The target is the sulfur carrier subunit of molybdopterin synthase from a Gemmatimonadota bacterium, a small protein that supplies sulfur for making the molybdenum cofactor. Its binding site spans a patch of strands, the neighboring loops and the C-terminal tail.

Target sequence: MSLRVQTLLFAAYRDLAGTGSVEVDLRDGATVADLVSALRSRGGGFARLPEQPAVAVNHRYARPDRPLSAGDEVALIPPVAGG

Starting 94-residue minibinder: QYNAEQFLLDFKETAFYFLQKPKSFKNYKNPIKSIFDEYIKEAKEKKLKMSRKQLRKLVKEIIKKLKKEVKDDPELNEAIDELDKAYTYIFENQ

The two are predicted to dock like this:
Amino acid sequence: MSLRVQTLLFAAYRDLAGTGSVEVDLRDGATVADLVSALRSRGGGFARLPEQPAVAVNHRYARPDRPLSAGDEVALIPPVAGG
Amino acid sequence: QYNAEQFLLDFKETAFYFLQKPKSFKNYKNPIKSIFDEYIKEAKEKKLKMSRKQLRKLVKEIIKKLKKEVKDDPELNEAIDELDKAYTYIFENQ
């Protein structure tokens, strides 16, 4: 079975990816880390996302090993710019 | 050095993402917006540049003001705690 999650991209991530939102299909049991890897694998601007960005799931801070469920909303939180 | 205005604009957008979930947010939206807008206005007028340490201190200061503004509202306090966790991660790992 598979999961579909919506991913929101704010600020510099929105500019980098060319969109503020994408839907991502993942395998059952996929984690936040797996979602980030899937996003980066899309290529183009997505390949420039960091490997371990700050992430929220359903408006709560989430660790990379948090499992995802169908219908989860994920947000990538932008870094401190520069530096 | 970092552009403080741009950082604060990004921080405001992120903060509203966390804070807009509780239904009670509508009662606090305008004073919360004003907190951010006052800092953004000053940063813009003075063309402020800040170090990473100064930005982290600024985040802590703003979080304290947000907590004071929402008083004892449990859902908004929880949302502010989640925002704080996200920025702690950012400053410690990025």
């Amino acid at each position: 079975m598979s999961l579909r999650v919506q991913t929101l991209l704010f600020a510099a991530y929105r500019d980098l990816a060319g969109t503020g939102s994408v839907e991502v299909d993942l395998r059952d049991g996929a984690t936040v880390a797996d979602l980030v890897s899937a996003l980066r694998s899309r290529g183009g601007g997505f390949a420039r996302l960091p490997e371990q960005p700050a992430v929220a799931v359903n408006h709560r801070y989430a660790r990379p090993d948090r499992p995802l469920s169908a219908g989860d909303e994920v947000a990538l939180i932008p870094p401190v710019a520069g530096g | 050095q970092y552009n403080a205005e741009q950082f604060l604009l990004d921080f405001k957008e992120t903060a509203f993402y966390f804070l807009q979930k509780p239904k009670s947010f509508k009662n606090y939206k305008n004073p919360i917006k004003s907190i951010f807008d006052e800092y953004i206005k000053e940063a813009k007028e003075k063309k402020l540049k800040m170090s990473r340490k100064q930005l982290r201190k600024l985040v802590k200061e703003i979080i304290k003001k947000l907590k004071k503004e929402v008083k004892d509202d449990p859902e908004l306090n929880e949302a502010i705690d989640e925002l704080d966790k996200a920025y702690t991660y950012i400053f410690e790992n990025q």

The binder's helix 1 lies across target Phe10, His59 and Ile77, while helix 4 runs past target Arg60, Tyr61 and Ala54. All structures and binding effects described here are computed, not observed. Each trial makes a replacement in the current lead, initially the starting design, and is compared with that lead.

## Trial 1: K21A

Binder Lys21, on helix 1, rests against target His59. With K21A, predicted binding is improved, and the replacement is carried forward. Alanine still reaches His59, so the long, charged chain is apparently unnecessary, and removing it may spare the cost of ordering a flexible group.

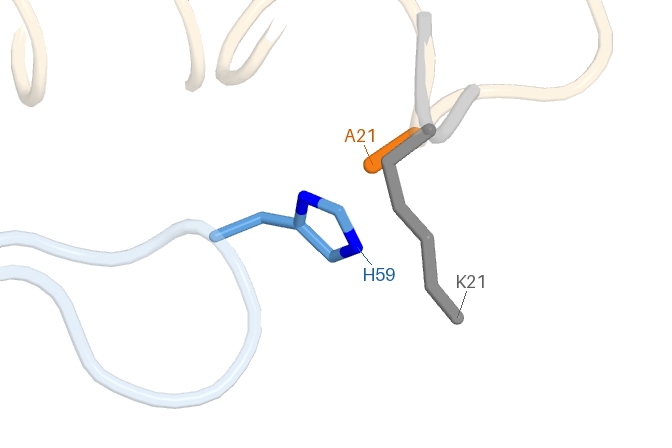
K21A beside target His59, with the old side chain gray, the new one orange and target residues blue. Each close-up shows one of several predicted models, with close polar atoms joined by dashes; some don't hold up in repeat predictions, and the text doesn't count them.

## Trial 2: D10G

D10G removes the side chain of binder Asp10, which contacts target Ala11 from helix 1. Predicted binding is essentially unchanged, so the current lead stays. Glycine only grazes Ala11, suggesting that this contact contributes little.

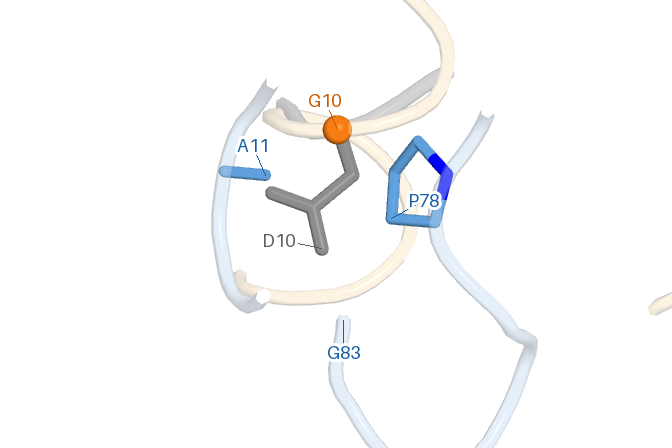
D10G with target Ala11, Pro78 and Gly83.

## Trial 3: E82L

On helix 4, binder Glu82 lies against target Arg60 and hydrogen-bonds to the backbone of target Tyr61. E82L is strongly disfavored by the calculation. Leucine keeps the Arg60 contact but cannot make the hydrogen bond, probably leaving a backbone polar group without a partner. Elsewhere, binder Phe18 loses target Arg60 and binder Tyr87 loses target Ile77, while binder Ile90 gains target Pro79.

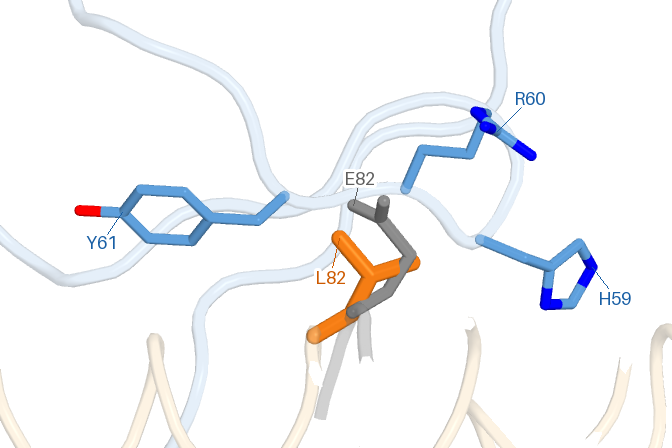
E82L with target His59, Arg60 and Tyr61.

## Trial 4: F18T

The ring of binder Phe18, on helix 1, sits among target Ala56, His59, Arg60 and Ile77. With F18T, the modelled interaction gets much weaker. Threonine merely brushes His59, and binder Tyr17 loses a hydrogen bond to that residue's backbone. The short side chain seems unable to fill the ring's space.

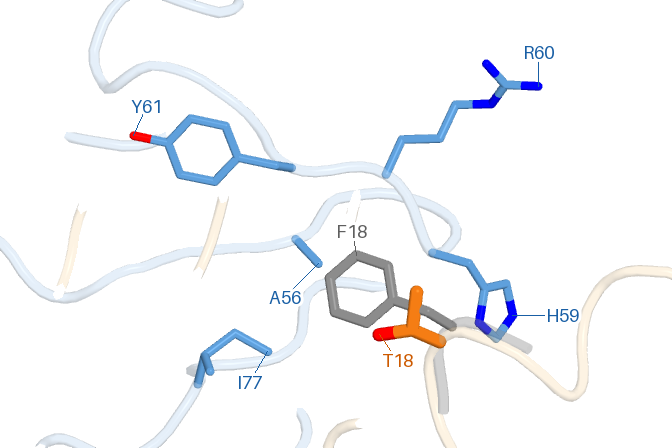
F18T with target Ala56, His59, Arg60 and Ile77.

## Trial 5: F18A

F18A trims the same ring to a methyl group, from its place between target Ala56, His59, Arg60 and Ile77. The design ranks far worse. Alanine has no lasting contact with the target, and the Tyr17 hydrogen bond is again lost. New contacts from binder Glu78 to target Arg60 and binder Ile90 to target Pro79 evidently cannot make up for the missing nonpolar bulk.

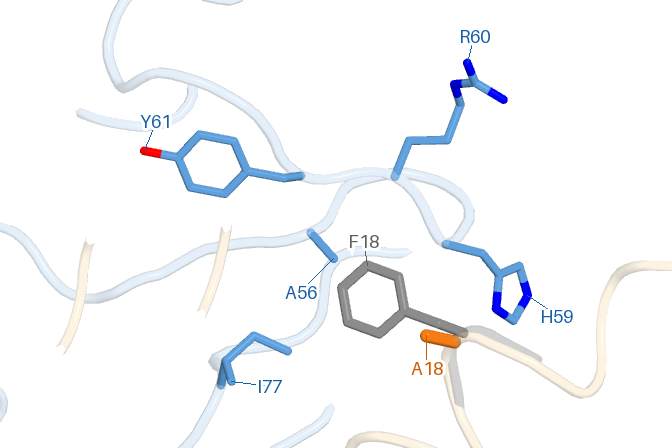
F18A with target Ala56, His59, Arg60 and Ile77.

## Trial 6: F18Y

F18Y adds a hydroxyl to the binder ring facing target Ala56, His59, Arg60 and Ile77. This is computed to be highly unfavorable. Tyrosine keeps these neighbors except Arg60, and binder Ile90 gains target Pro79, so the contacts alone hardly explain the drop. The hydroxyl may be crowded, or buried without a partner.

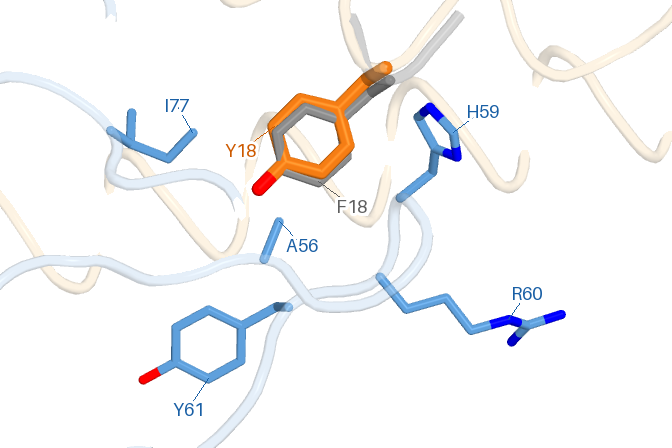
F18Y with target Ala56, His59, Arg60 and Ile77.

## Trial 7: F18H

F18H puts an imidazole where binder Phe18 meets target Ala56, His59, Arg60 and Ile77. Predicted binding is greatly reduced. Histidine makes only glancing contact with Ala56, His59 and Ile77. Being aromatic is apparently not enough when the ring is smaller and more polar.

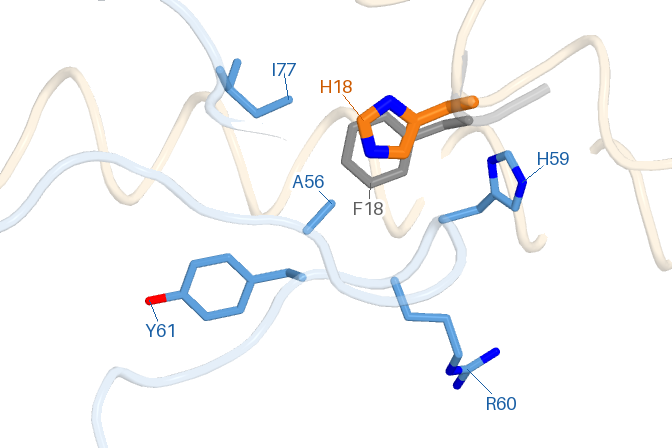
F18H with target Ala56, His59, Arg60 and Ile77.

## Trial 8: E78D

Binder Glu78, on helix 4, forms a salt bridge with target Arg60. E78D ranks about level with the current lead and is not kept. Aspartate makes the same bridge, presumably because the flexible arginine can accommodate a shorter partner.

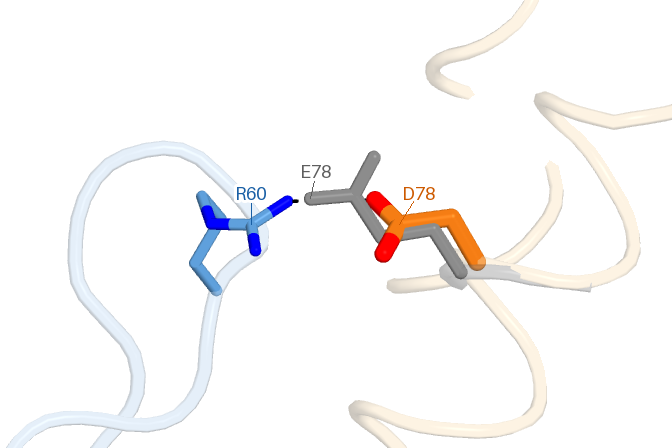
E78D beside target Arg60.

## Trial 9: A86V

Binder Ala86, on helix 4, only just reaches target Ala54, Tyr61 and Ile77. A86V is favored by the calculation and joins K21A in the current lead. Valine settles against Tyr61 and Ile77, probably filling nonpolar space that alanine leaves open. Binder Ile90 and Gln94 also gain contact with target Pro79, while binder Phe18 gives up Ile77.

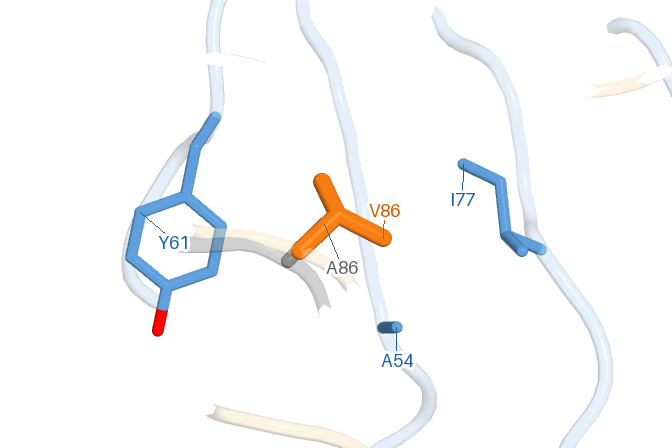
A86V with target Ala54, Tyr61 and Ile77.

## Trial 10: F18Y

F18Y is now tried with Val86 present, where binder Phe18 touches target Ala56, His59 and Arg60. It ranks far worse. Tyrosine retains Ala56 and His59, but binder Tyr17 loses its hydrogen bonds with His59, and binder Tyr2 picks up target Gly83. The hydroxyl seems poorly accommodated in either background, and here it may disturb the neighboring residue.

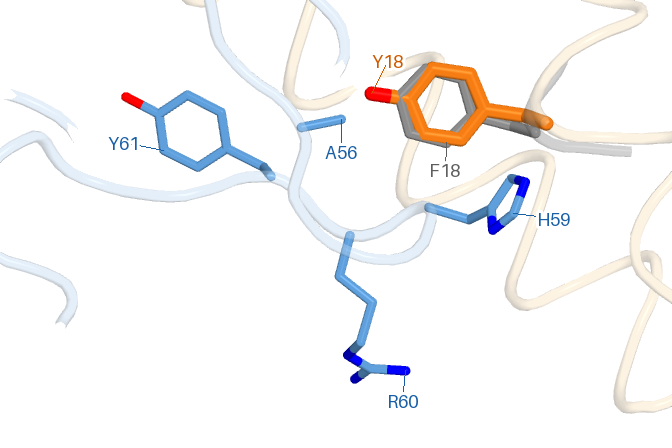
F18Y with target Ala56, His59, Arg60 and Tyr61.

## Trial 11: Q20S

Q20S shortens binder Gln20, a helix 1 residue with no persistent target contact. The calculation is essentially indifferent, and the current lead stands. Serine does not engage the target either, which fits a position outside the interface.

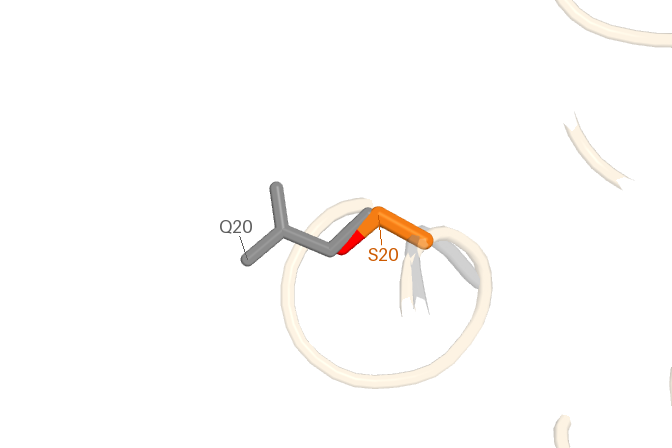
Q20S, with no target residue near enough to be drawn.

## Trial 12: E82Q

E82Q removes the charge from binder Glu82, which touches target Arg60 and hydrogen-bonds to the backbone of target Tyr61. Predicted binding is about the same, and glutamate stays. Glutamine preserves both interactions, although binder Phe18 loses Arg60. Set beside leucine, this suggests that hydrogen bonding matters more here than charge.

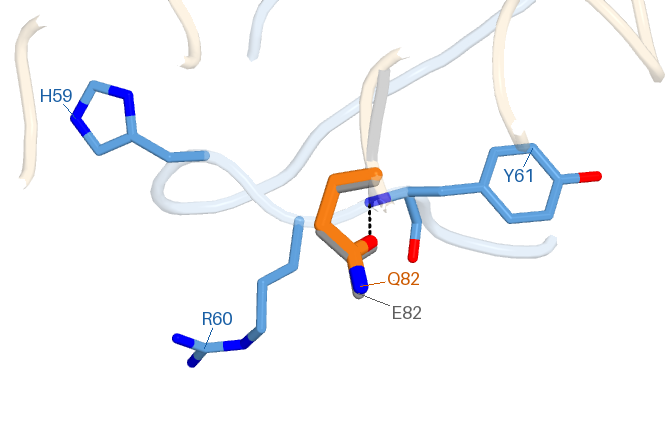
E82Q with target His59, Arg60 and Tyr61.

## Trial 13: E78D

E78D is revisited in the Val86 background, where binder Glu78 still pairs with target Arg60. The modelled interaction holds roughly steady, and the replacement is not adopted. The salt bridge survives, while binder Lys85 comes near the like-charged Arg60 at no evident net cost. Either acid appears to serve.

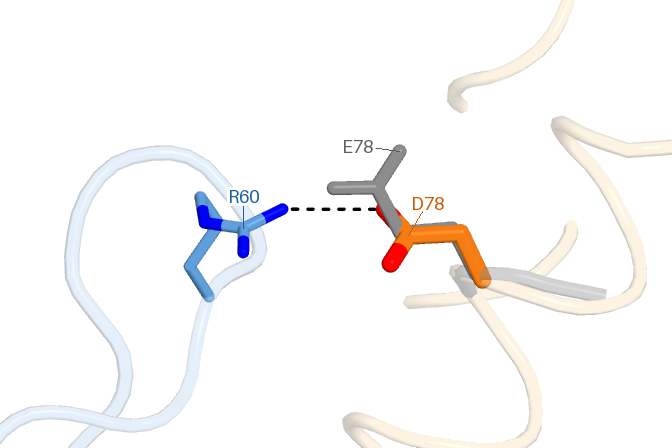
E78D next to target Arg60.

## Trial 14: A21L

A21L enlarges binder Ala21 where it meets target His59. This is computed to be unfavorable. Leucine still touches His59, but binder Tyr17 loses its hydrogen bond to the His59 backbone and binder Phe18 loses target Arg60. Those losses need not be the cause, but since alanine outranks both lysine and leucine, room here is probably limited.

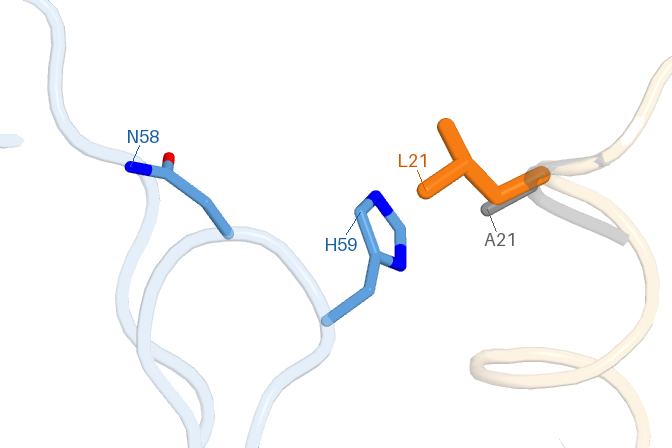
A21L with target Asn58 and His59.

## Trial 15: Q94F

The binder's C-terminal Gln94 hydrogen-bonds to the backbone of target Gln52 and touches target Pro79. Q94F leaves predicted binding largely unchanged and is not retained. The ring lies against target Pro50, Pro53 and Pro79, but the Gln52 bond goes, as does the bond from binder Tyr17 to the target His59 backbone. The added nonpolar contact may simply offset the polar losses.

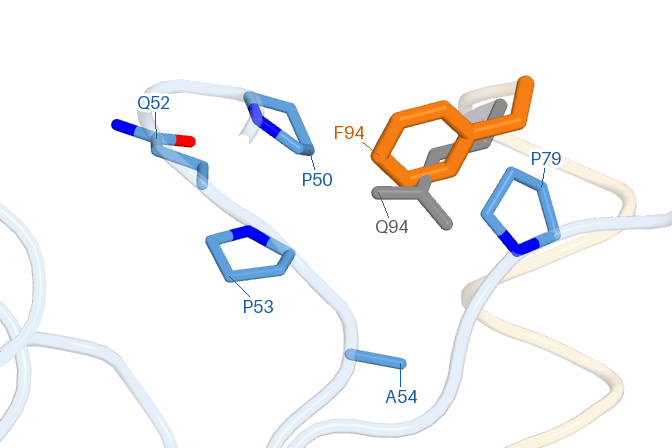
Q94F with target Pro50, Gln52, Pro53 and Pro79.

## Trial 16: Y17Q

Binder Tyr17, on helix 1, lies against target Leu8, Phe10, His59 and Ala75 and hydrogen-bonds with target Glu73 and His59. With Y17Q, the modelled interaction gets far weaker. Glutamine keeps only the Phe10 contact and the bond from its own backbone to His59. It probably lacks both the breadth to cover the strands and the reach to meet Glu73.

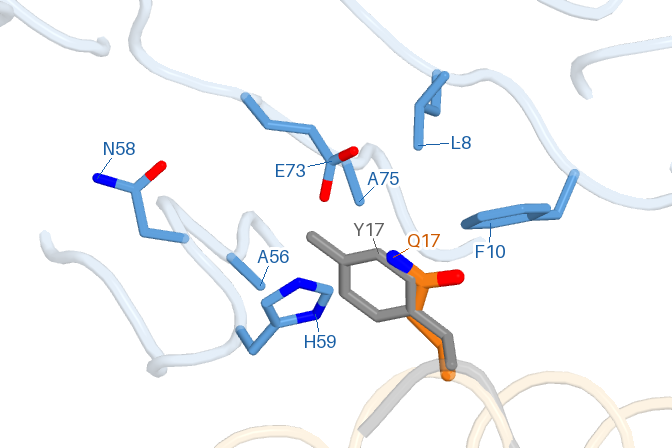
Y17Q with target Leu8, Phe10, His59, Glu73 and Ala75.

## Trial 17: Y17R

Y17R places a long, positive side chain where binder Tyr17 covers target Leu8, Phe10, His59 and Ala75 and bonds to target Glu73. The calculation heavily disfavors it. Arginine retains only what glutamine did and forms no salt bridge with Glu73. Length and charge seem poor substitutes for a flat ring carrying a well-placed hydroxyl.

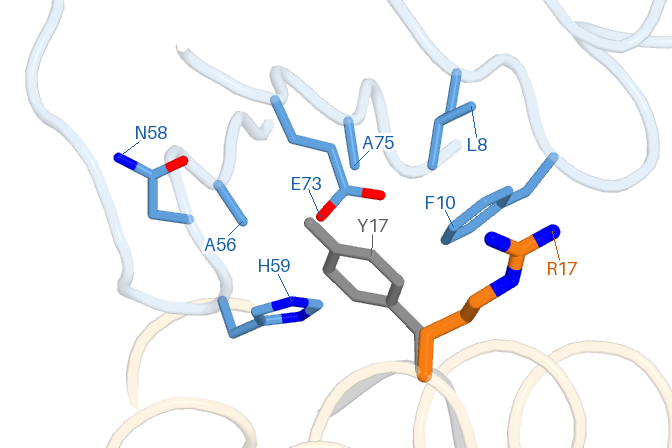
Y17R with target Leu8, Phe10, His59, Glu73 and Ala75.

## Trial 18: E82N

E82N puts a shorter, neutral amide in place of binder Glu82, the partner of target Arg60 and the Tyr61 backbone. The design ranks about the same, so the current lead remains. Asparagine keeps both the contact and the hydrogen bond. Of the residues tried here, only leucine loses that bond and only leucine ranks far worse, which supports its importance.

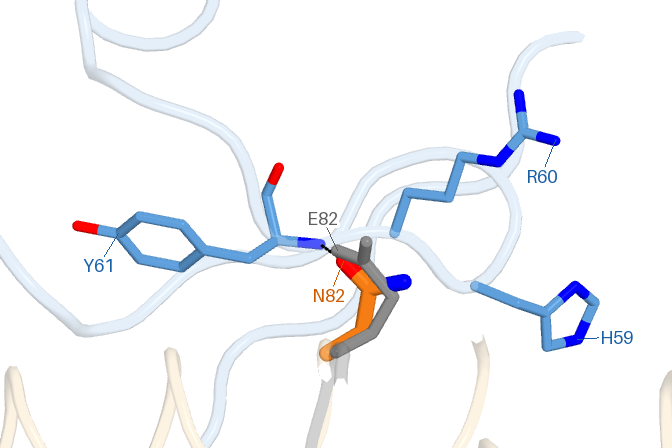
E82N with target His59, Arg60 and Tyr61.

## Trial 19: T14I

Binder Thr14, on helix 1, contacts target Ile77. With T14I, the modelled interaction gets stronger, and the replacement enters the current lead. Isoleucine keeps Ile77 and also reaches target Phe10, likely a better match than a hydroxyl for this nonpolar patch. Binder Tyr17 loses its bond to the target His59 backbone and binder Phe18 loses target Arg60, so neither interaction appears essential.

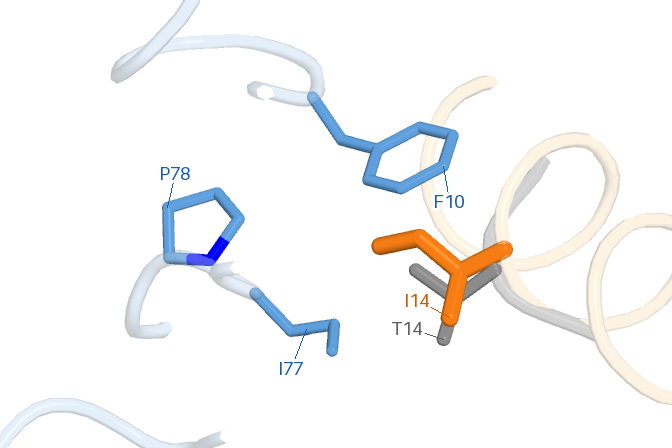
T14I with target Phe10, Ile77 and Pro78.

## The resulting design

The best design carries K21A, A86V and T14I. It ranks far better than the start, and its interface is predicted with confidence.

Final sequence: QYNAEQFLLDFKEIAFYFLQAPKSFKNYKNPIKSIFDEYIKEAKEKKLKMSRKQLRKLVKEIIKKLKKEVKDDPELNEAIDELDKVYTYIFENQ

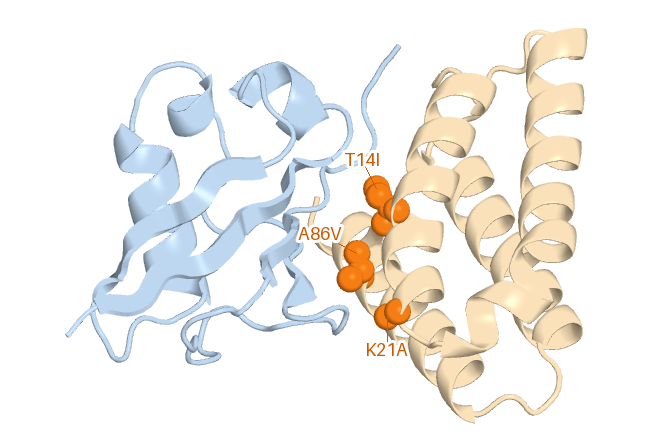
The final complex, with the target pale blue, the binder pale orange and side chains that differ from the start as orange spheres.

## What this target wants

The predictions favor a closely fitted nonpolar center. Binder Tyr17 covers the strand surface at target Leu8, Phe10 and Ala75 while bonding to target Glu73, and binder Phe18 supplies a plain ring against target Ala56 and His59. Branched nonpolar residues suit the area around target Ile77: isoleucine at binder position 14 also reaches Phe10, and valine at 86 also reaches Tyr61.

Around that center, the calculations favor a small residue at binder position 21 and a side chain at 82 that can hydrogen-bond to the target Tyr61 backbone, whether glutamate, glutamine or asparagine. Either acid at 78 pairs with target Arg60. Binder positions 10, 20 and 94 tolerate the replacements tried, while the contacts of binder Tyr2, Phe7 and Phe91 with the target's tail remain untested.

The predictions argue against trading the ring at 17 for a flexible polar chain, shrinking or adding polarity to the ring at 18, adding bulk at 21, or placing a purely nonpolar side chain at 82.